The starting design is a 78-residue helical minibinder modelled against a DUF2958 domain-containing protein from Catellatospora.

Target sequence: MYEVNRPRRGHDFLPTPDRLLTVPAIYTQETVDTVDKVVHLHYFAAAGDWWITELDPQTLLAFGYVRLAAMPECAEWGYIPLDELEAAIDGLGCPVERDLHWQPTAFGQIPDAR

Starting design: SLKERVLKELREELEKFKEENKDLSPEKFKENLMDFVPKGMAFIRQKFEEENGDPSEYVEALKEFGRMAEAALDEHLN

Predicted structure:
């Protein structure tokens, strides 16, 4: 993936290829209860959070939970093109950050994901 | 906590910034704020690295500072 905001972010948007391969493939967890889905990646900005549970490593289309700070009641599961998320900039020019110390965590154990 | 100390320092610097820039047009105020914000983010990163700060506090510190900066812009517009 070509990154447009890597210099401002100061770190790679994607983790290592080995880490990417540990993320379940997109469309494979339809029968897994929501609270048991493991969040493998966490992205954040002042505007909100993106918790990633599935990924297609070829297209970088992700599936996860999105909670925006301005509209937390509208939080929802959805598809997240990681190239679009990488390119996003807020009104003050800040890109989305990858949570570099994120450890795989079951969705039901994440306090802020409600 | 480290988060609280770092954000207190940044709030003080943000208040100085607001006073120094209070008479600027909205566009010029925003331009100066867009220069200020990355310096504040770098300060948070540096302090958390130096003091081996808790990663979850680091994430929260960045998010709170971003919100403080947005609030400062909104304040200037109103």
């Amino acid at each position: 993936m070509y990154e447009v905001n890597r210099p401002r972010r100061g770190h790679d948007f994607l983790p290592t290829p080995d880490r990417l391969l540990t993320v379940p493939a997109i469309y494979t967890q339809e029968t897994v209860d929501t609270v048991d889905k493991v969040v493998h990646l966490h992205y954040f900005a002042a505007a909100g959070d993106w918790w990633i549970t599935e990924l297609d490593p070829q297209t970088l289309l992700a599936f996860g939970y999105v909670r925006l700070a301005a509209m937390p009641e509208c939080a929802e599961w959805g598809y997240i093109p990681l190239d679009e998320l990488e390119a996003a900039i807020d009104g003050l020019g800040c890109p989305v950050e990858r949570d570099l110390h994120w450890q795989p965590t079951a969705f039901g154990q994440i306090p802020d994901a409600r | 906590s480290l988060k609280e100390r770092v954000l207190k320092e940044l709030r003080e610097e943000l208040e100085k910034f607001k006073e120094e820039n209070k008479d600027l047009s909205p566009e010029k105020f925003k331009e100066n704020l867009m220069d200020f914000v990355p310096k504040g983010m770098a300060f948070i990163r540096q302090k958390f690295e130096e003091e081996n700060g808790d990663p979850s506090e680091y994430v929260e510190a960045l998010k709170e500072f971003g919100r403080m900066a947005e609030a400062a812009l909104d304040e200037h517009l109103n």

All structures here are computed, and each verdict of better or worse reflects a prediction about the interface, with no affinity measured.

The binder meets the target with its second and third helices. On helix 2, Leu33 and Met34 lie against Leu92 in a target loop, while Lys30 hydrogen-bonds to the backbone of target Gly91. On helix 3, Val59, Leu62 and Lys63 gather around Phe44 on a target strand, and Pro55 rests on target His101. Lys63 also touches target Ala46 and forms a salt bridge with target Asp49. Glu60 and Glu70 sit near like charges, the target's Asp112 and Asp90 respectively. Each new design is built from and compared with the best so far, called the working design.

The first design swaps Lys30 to Arg, Lys63 to Tyr and Leu73 to Phe, and is predicted to bind far worse. It cannot be placed reliably on the target, so its new contacts are unknown. Tyrosine lacks the charge that paired Lys63 with target Asp49, which may contribute, although the other swaps cannot be excluded.

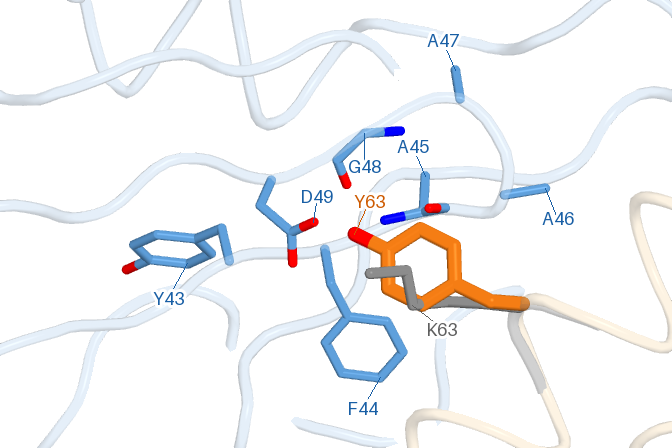
Lys63 to Tyr, overlaid on the earlier pose near target Phe44 and Asp49, with the old side chain gray, the new one orange and target residues blue. The close-ups each come from a single predicted structure, whose polar contacts are dashed; the description keeps to bonds found in a majority of the models.

Swapping Lys30 to Arg and Ala69 to Val gives a predicted loss. Arginine keeps the backbone hydrogen bond to target Gly91, and valine on helix 3 meets target Leu92 more fully than alanine did. Lys63 slips away from target Ala46, but the contacts offer no clear explanation.

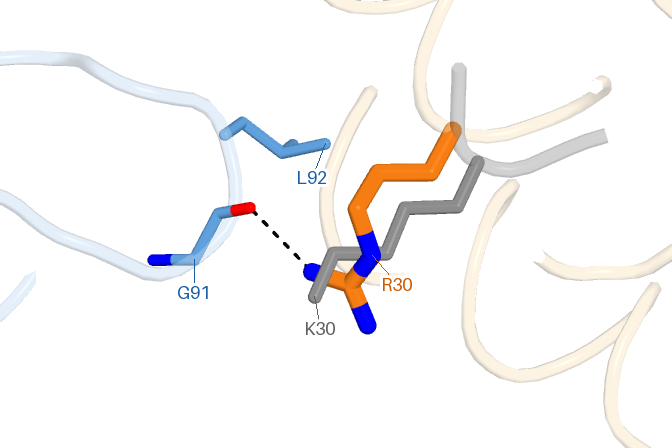
Lys30 to Arg beside target Gly91 and Leu92.

With Lys30 to Ser, Met34 to Gln and Glu70 to Val, the design is predicted to bind worse. The short serine loses the hydrogen bond to target Gly91, a possible cost. Gln34 stays against target Leu92, while Val70 removes the like charge near target Asp90 but only grazes that leucine. Contact with target Ala46 passes from binder Lys63 to Arg67.

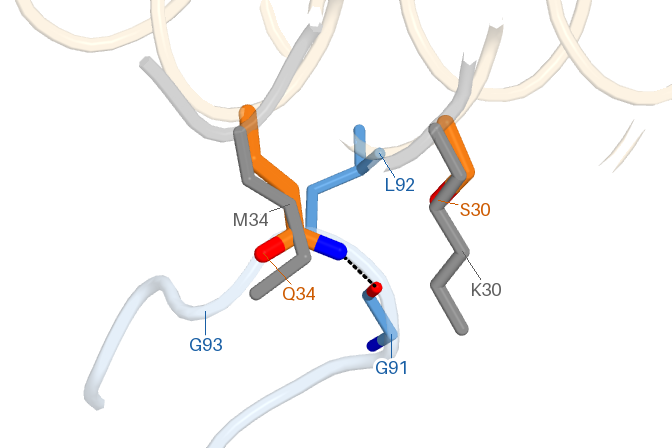
Met34 to Gln and Lys30 to Ser along target Gly91, Leu92 and Gly93.

Pro55 to Lys, Arg67 to His and Ala69 to Val together bring a large predicted loss. Lys55 still meets target His101, and His67 and Val69 make fuller contact with target Ala46 and Leu92 respectively, though Lys63 leaves target Ala46. Proline restricts the backbone and often suits the start of a helix, so its removal may matter in ways that contacts do not show.

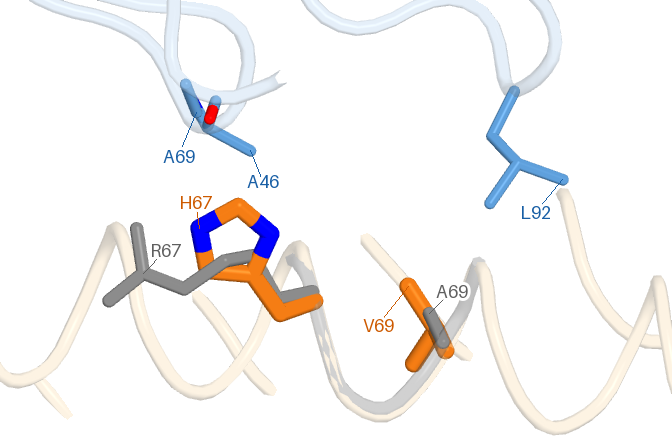
Arg67 to His and Ala69 to Val, with the target's Ala46, Ala69 and Leu92.

The next design swaps Val37 to Glu, Lys63 to Arg and Ala69 to Leu, and predicted binding is far worse. No dependable arrangement of the complex emerges. Val37 lay at the edge of target Leu92 and Cys94, a nonpolar patch that may not welcome glutamate. Arginine preserves the charge of Lys63 but may not reproduce its fit.

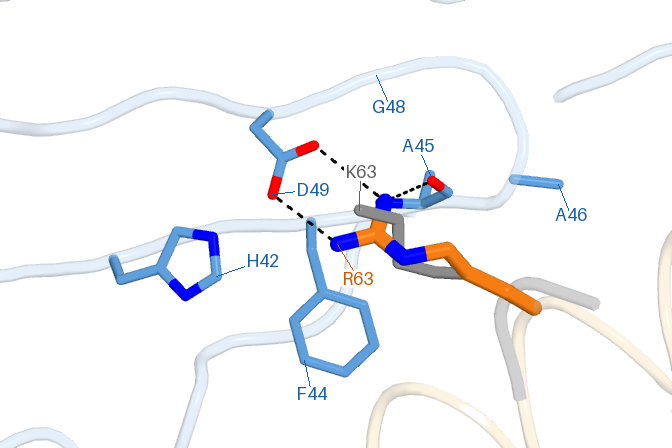
Lys63 to Arg near target Phe44, Ala46 and Asp49.

Swapping Lys28 to Glu, Met41 to Ile and Lys47 to Arg, all on helix 2, yields a predicted gain. Ile41 brushes target Cys94, where methionine had no consistent contact. Positions 28 and 47 make no lasting contact before or after, and Lys63 loses its touch on target Ala46. These contacts explain little, so the benefit may come through the binder's own structure. All three swaps enter the working design.

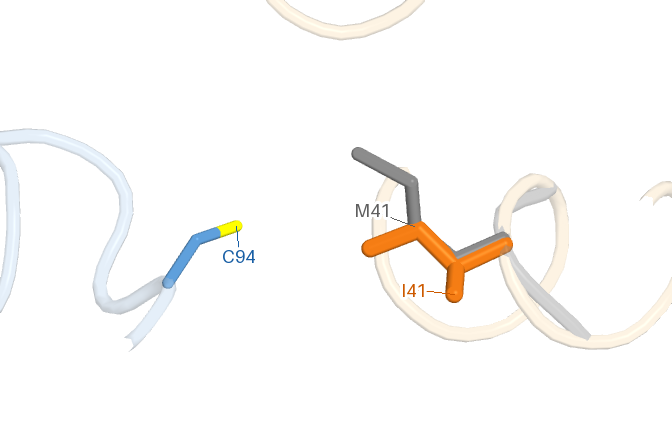
Met41 to Ile beside target Cys94.

On this new background, Leu33 to Ile with Ala69 to Arg is predicted to bind far worse. Isoleucine, which branches closer to the backbone, only skims target Leu92 where leucine sat firmly. Arg69 now reaches that target residue, but brings a charge to a hydrophobic surface. Either change could be responsible.

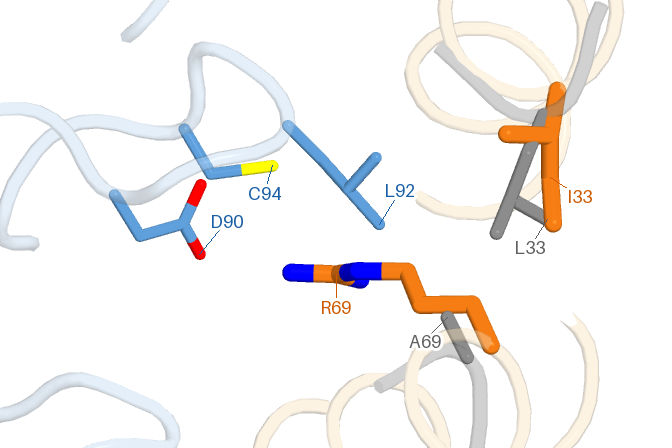
Ala69 to Arg and Leu33 to Ile around target Asp90, Leu92 and Cys94.

Val37 to Ser and Ile41 to Val produce a predicted loss. With these smaller side chains, Ser37 settles against target Leu92, Val41 lightly touches target Cys94 and Glu97, and Met34, Pro38 and Tyr58 gain contacts. However, Lys30 loses its hydrogen bond to target Gly91 and Lys63 leaves target Phe44. The binder appears to shift, perhaps trading useful contacts for less useful ones.

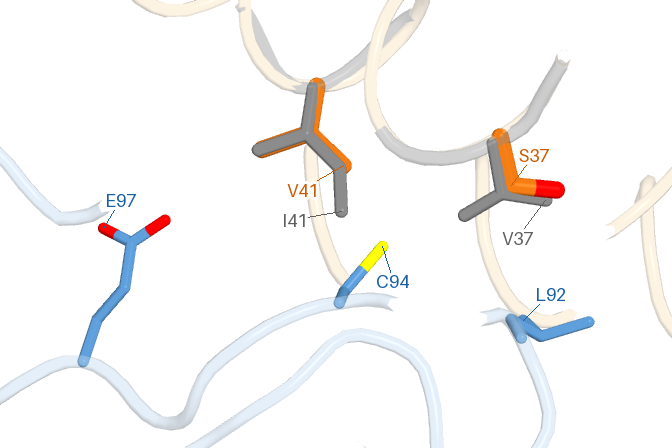
Val37 to Ser and Ile41 to Val near target Leu92, Cys94 and Glu97, with the old binder overlaid on the new pose.

A design carrying Pro55 to Leu, Val59 to Thr and Glu70 to His is predicted to bind much worse. Leu55 spans target Leu100 and His101. Thr59 keeps target Phe44 and adds a hydrogen bond to target Asp99, while His70 hydrogen-bonds to target Asp90 and meets target Leu92. These attractive contacts do not explain the outcome, a reminder that a busier interface need not be a better one.

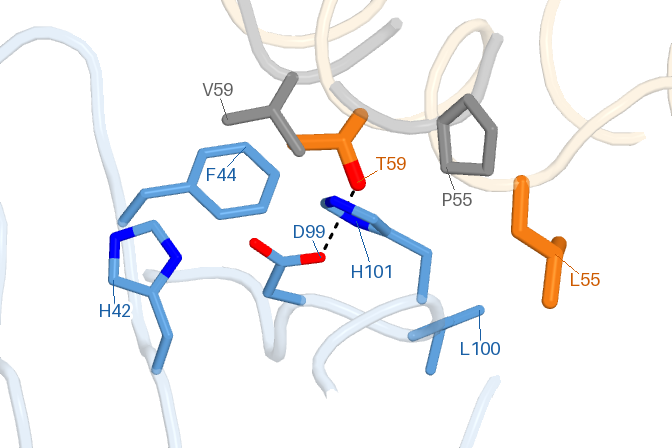
Val59 to Thr and Pro55 to Leu near target Phe44, Asp99, Leu100 and His101.

For Val37 to Trp, Arg45 to Lys and Pro55 to Asp, the predicted loss is large. Trp37 lies against target Cys94, Lys45 turns a faint contact with target Glu97 into a salt bridge, and Asp55 remains on target His101. Nothing here looks plainly harmful, although the proline has again been replaced.

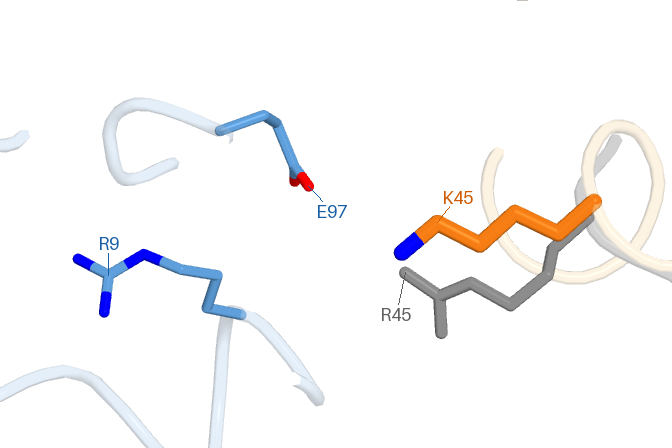
Arg45 to Lys with target Arg9 and Glu97.

Combining Leu33 to Gln, Val37 to Leu and Ala69 to Phe leaves predicted binding far worse. The binder's position becomes uncertain. All three original residues bordered target Leu92, so making one polar while enlarging the others plausibly spoils the space that receives it.

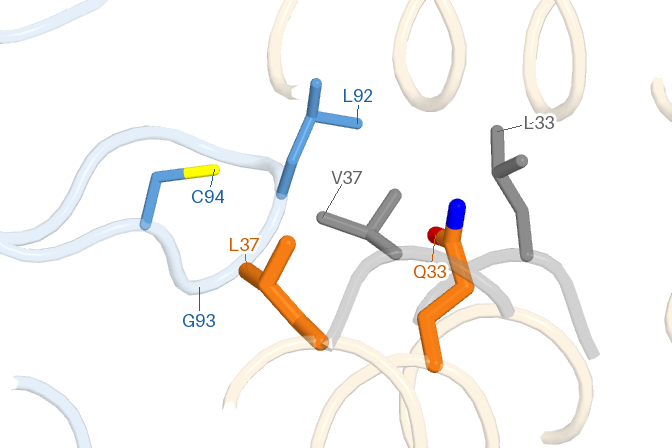
Val37 to Leu and Leu33 to Gln beside target Leu92, Gly93 and Cys94.

The pair Lys63 to Trp and Glu70 to Val gives a large predicted loss, with no trustworthy model of the complex. Lysine could lay its hydrocarbon stem against target Phe44 while offering its charged tip to target Asp49. Bulky, neutral tryptophan cannot do both, which may be part of the cause.

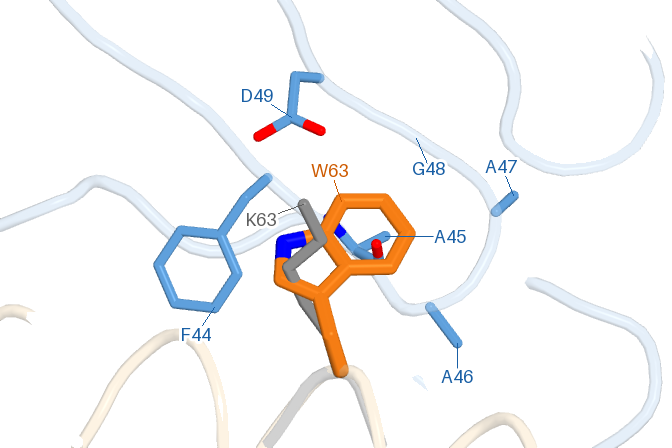
Lys63 to Trp, overlaid on the earlier pose near target Phe44, Ala46 and Asp49.

When the swaps are Pro55 to Val, Arg67 to Glu and Ala69 to Gly, the design is predicted to bind far worse. Its placement is too uncertain to assign contacts. Helix 3 loses its proline beside target His101, reverses a charge near target Ala46 and acquires a flexible glycine, any of which might unsettle it.

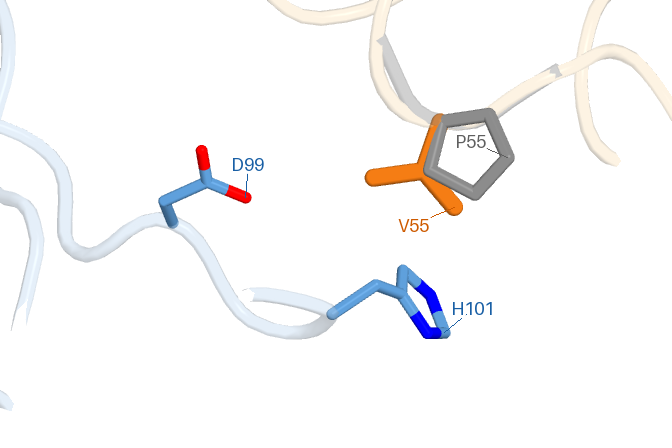
Pro55 to Val, overlaid on the earlier pose beside target Asp99 and His101.

Arg45 to Ile, Arg67 to Lys and Glu70 to Gln result in a large predicted loss. Ile45 meets target Gly10 instead of grazing target Arg9 and Glu97, and Lys67 remains at the margin of target Ala46. Gln70 sheds the like charge and reaches target Leu92. Contacts also grow elsewhere, leaving the loss unexplained.

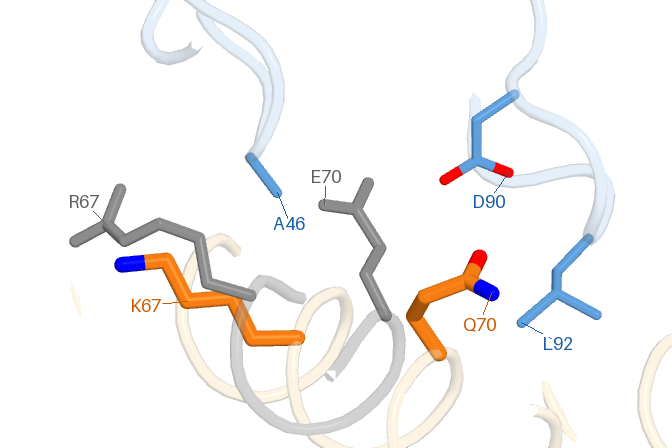
Glu70 to Gln and Arg67 to Lys with target Ala46, Asp90 and Leu92.

With Ala69 to Phe and Glu70 to Met, predicted binding is much worse. Met70 lies against target Leu92 and Lys63 regains target Ala46, yet Phe69, for all its size, still only brushes the target leucine. Every replacement of binder Ala69 so far belongs to a losing design, suggesting that alanine suits this spot, although none was tested alone.

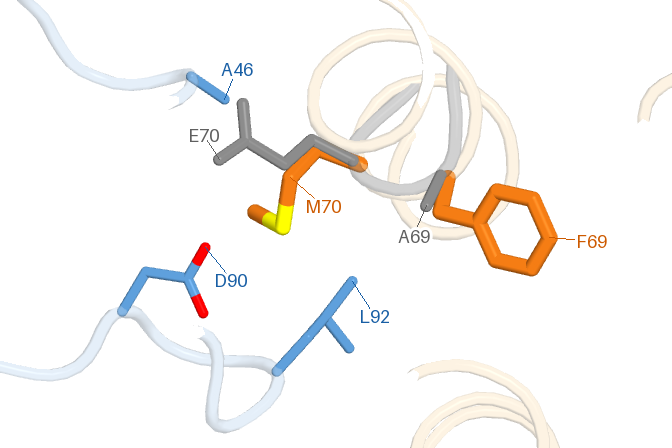
Glu70 to Met and Ala69 to Phe near target Ala46, Asp90 and Leu92.

With Met34 to Gln and Glu70 to Leu, the design is predicted to bind better. Gln34 keeps methionine's contact with target Leu92. Leu70 replaces a charge that probably repelled target Asp90 with a nonpolar side chain lying along target Asp90, Gly91 and Leu92. Nearby, Leu73 closes onto target Leu92, and Arg67 rests against target Ala46 and hydrogen-bonds to its backbone. Closer seating of helix 3 is a plausible explanation, though neither swap is isolated. Both are carried into the working design.

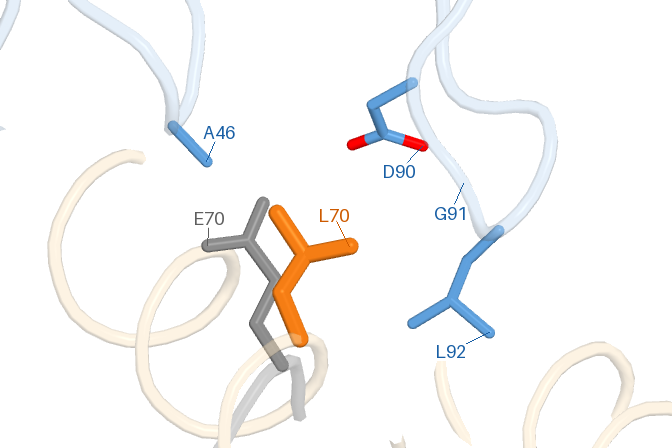
Glu70 to Leu with target Ala46, Asp90, Gly91 and Leu92.

From there, Val59 to Trp and Leu70 to Ile cause a large predicted loss, and the binder no longer docks convincingly. Tryptophan may be too large for valine's place against target Phe44, and isoleucine may not follow the target loop as leucine does.

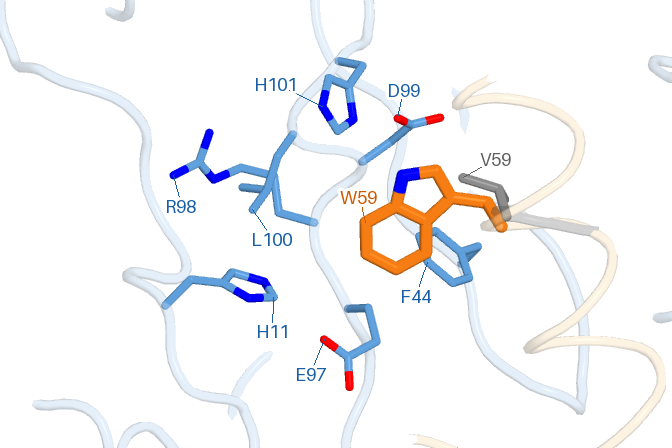
Val59 to Trp, overlaid on the earlier pose near target Phe44, Asp99 and His101.

A design with Lys30 to Phe, Pro38 to Arg and Glu60 to Lys is predicted to bind far worse. Phe30 meets target Leu92 but cannot donate lysine's hydrogen bond to target Gly91, a possible penalty. Gln34 exchanges its packing against target Leu92 for a hydrogen bond to that residue's backbone. Arg38 loses proline's light touch on target Arg8, and Lys60 makes no salt bridge with target Asp112 despite its opposite charge.

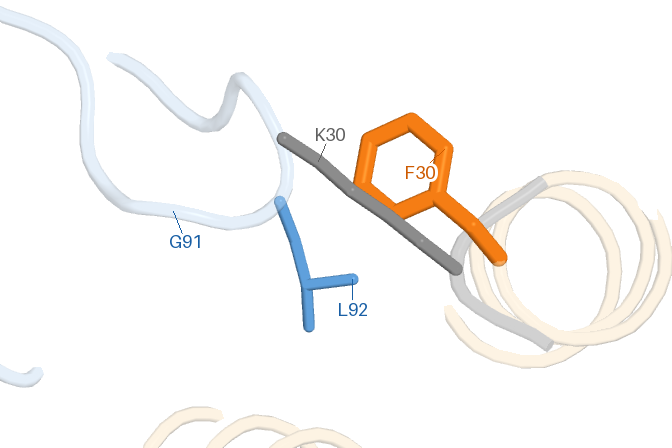
Lys30 to Phe beside target Gly91 and Leu92.

Swapping Leu33 to Met, Pro38 to Ser and Arg67 to Tyr gives a predicted loss. Met33 stays against target Leu92, while Ser38 has no consistent partner. Tyr67 leans on the target's Ala69, giving up arginine's contact and backbone hydrogen bond at target Ala46, which may account for some of the decline.

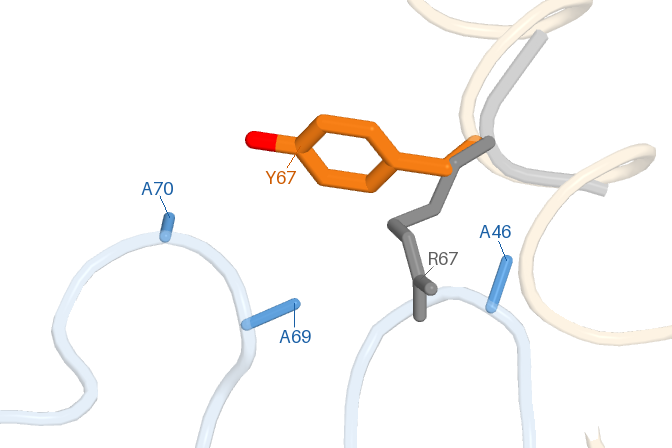
Arg67 to Tyr near the target's Ala46, Ala69 and Ala70.

The best design overall therefore carries Lys28 to Glu, Met34 to Gln, Met41 to Ile, Lys47 to Arg and Glu70 to Leu. It is predicted to bind far better than the starting design, and its interface is modelled with confidence.

Final design: SLKERVLKELREELEKFKEENKDLSPEEFKENLQDFVPKGIAFIRQRFEEENGDPSEYVEALKEFGRMALAALDEHLN

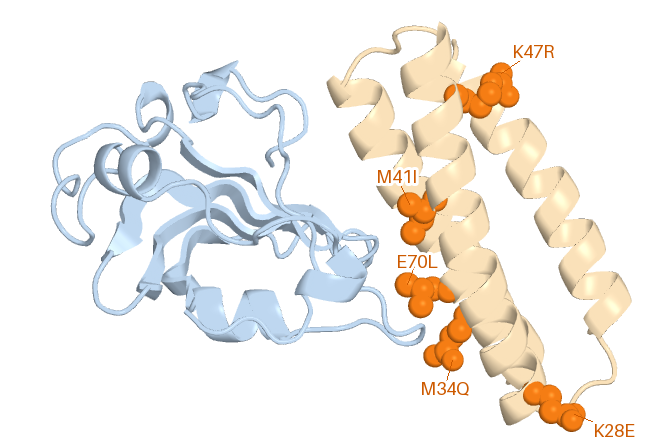
The final complex, with the target pale blue, the binder pale orange and side chains that differ from the start as orange spheres.

The predictions favor a binder that holds both the target loop around Leu92 and the target strand bearing Phe44. Because swaps came in groups, preferences at single positions remain inferences. At the loop, the favored arrangement has leucines at binder positions 33, 70 and 73, with Gln34 alongside and a long hydrogen-bond donor, Lys30, reaching the backbone of target Gly91. Shape seems to matter as well as charge, since designs with valine, isoleucine, methionine, glutamine or histidine at position 70 all lose ground.

At the strand, the predictions favor aliphatic Val59 and Leu62 against target Phe44, and Lys63 linking that ring to target Asp49. On either side, they favor Pro55 against target His101 and Arg67 donating a hydrogen bond to the backbone of target Ala46. They argue against large aromatics at binder positions 59 and 63, an acidic side chain facing target Asp90, and replacing the binder's Val37, Pro55 or Ala69, even when the replacement appears to add contact.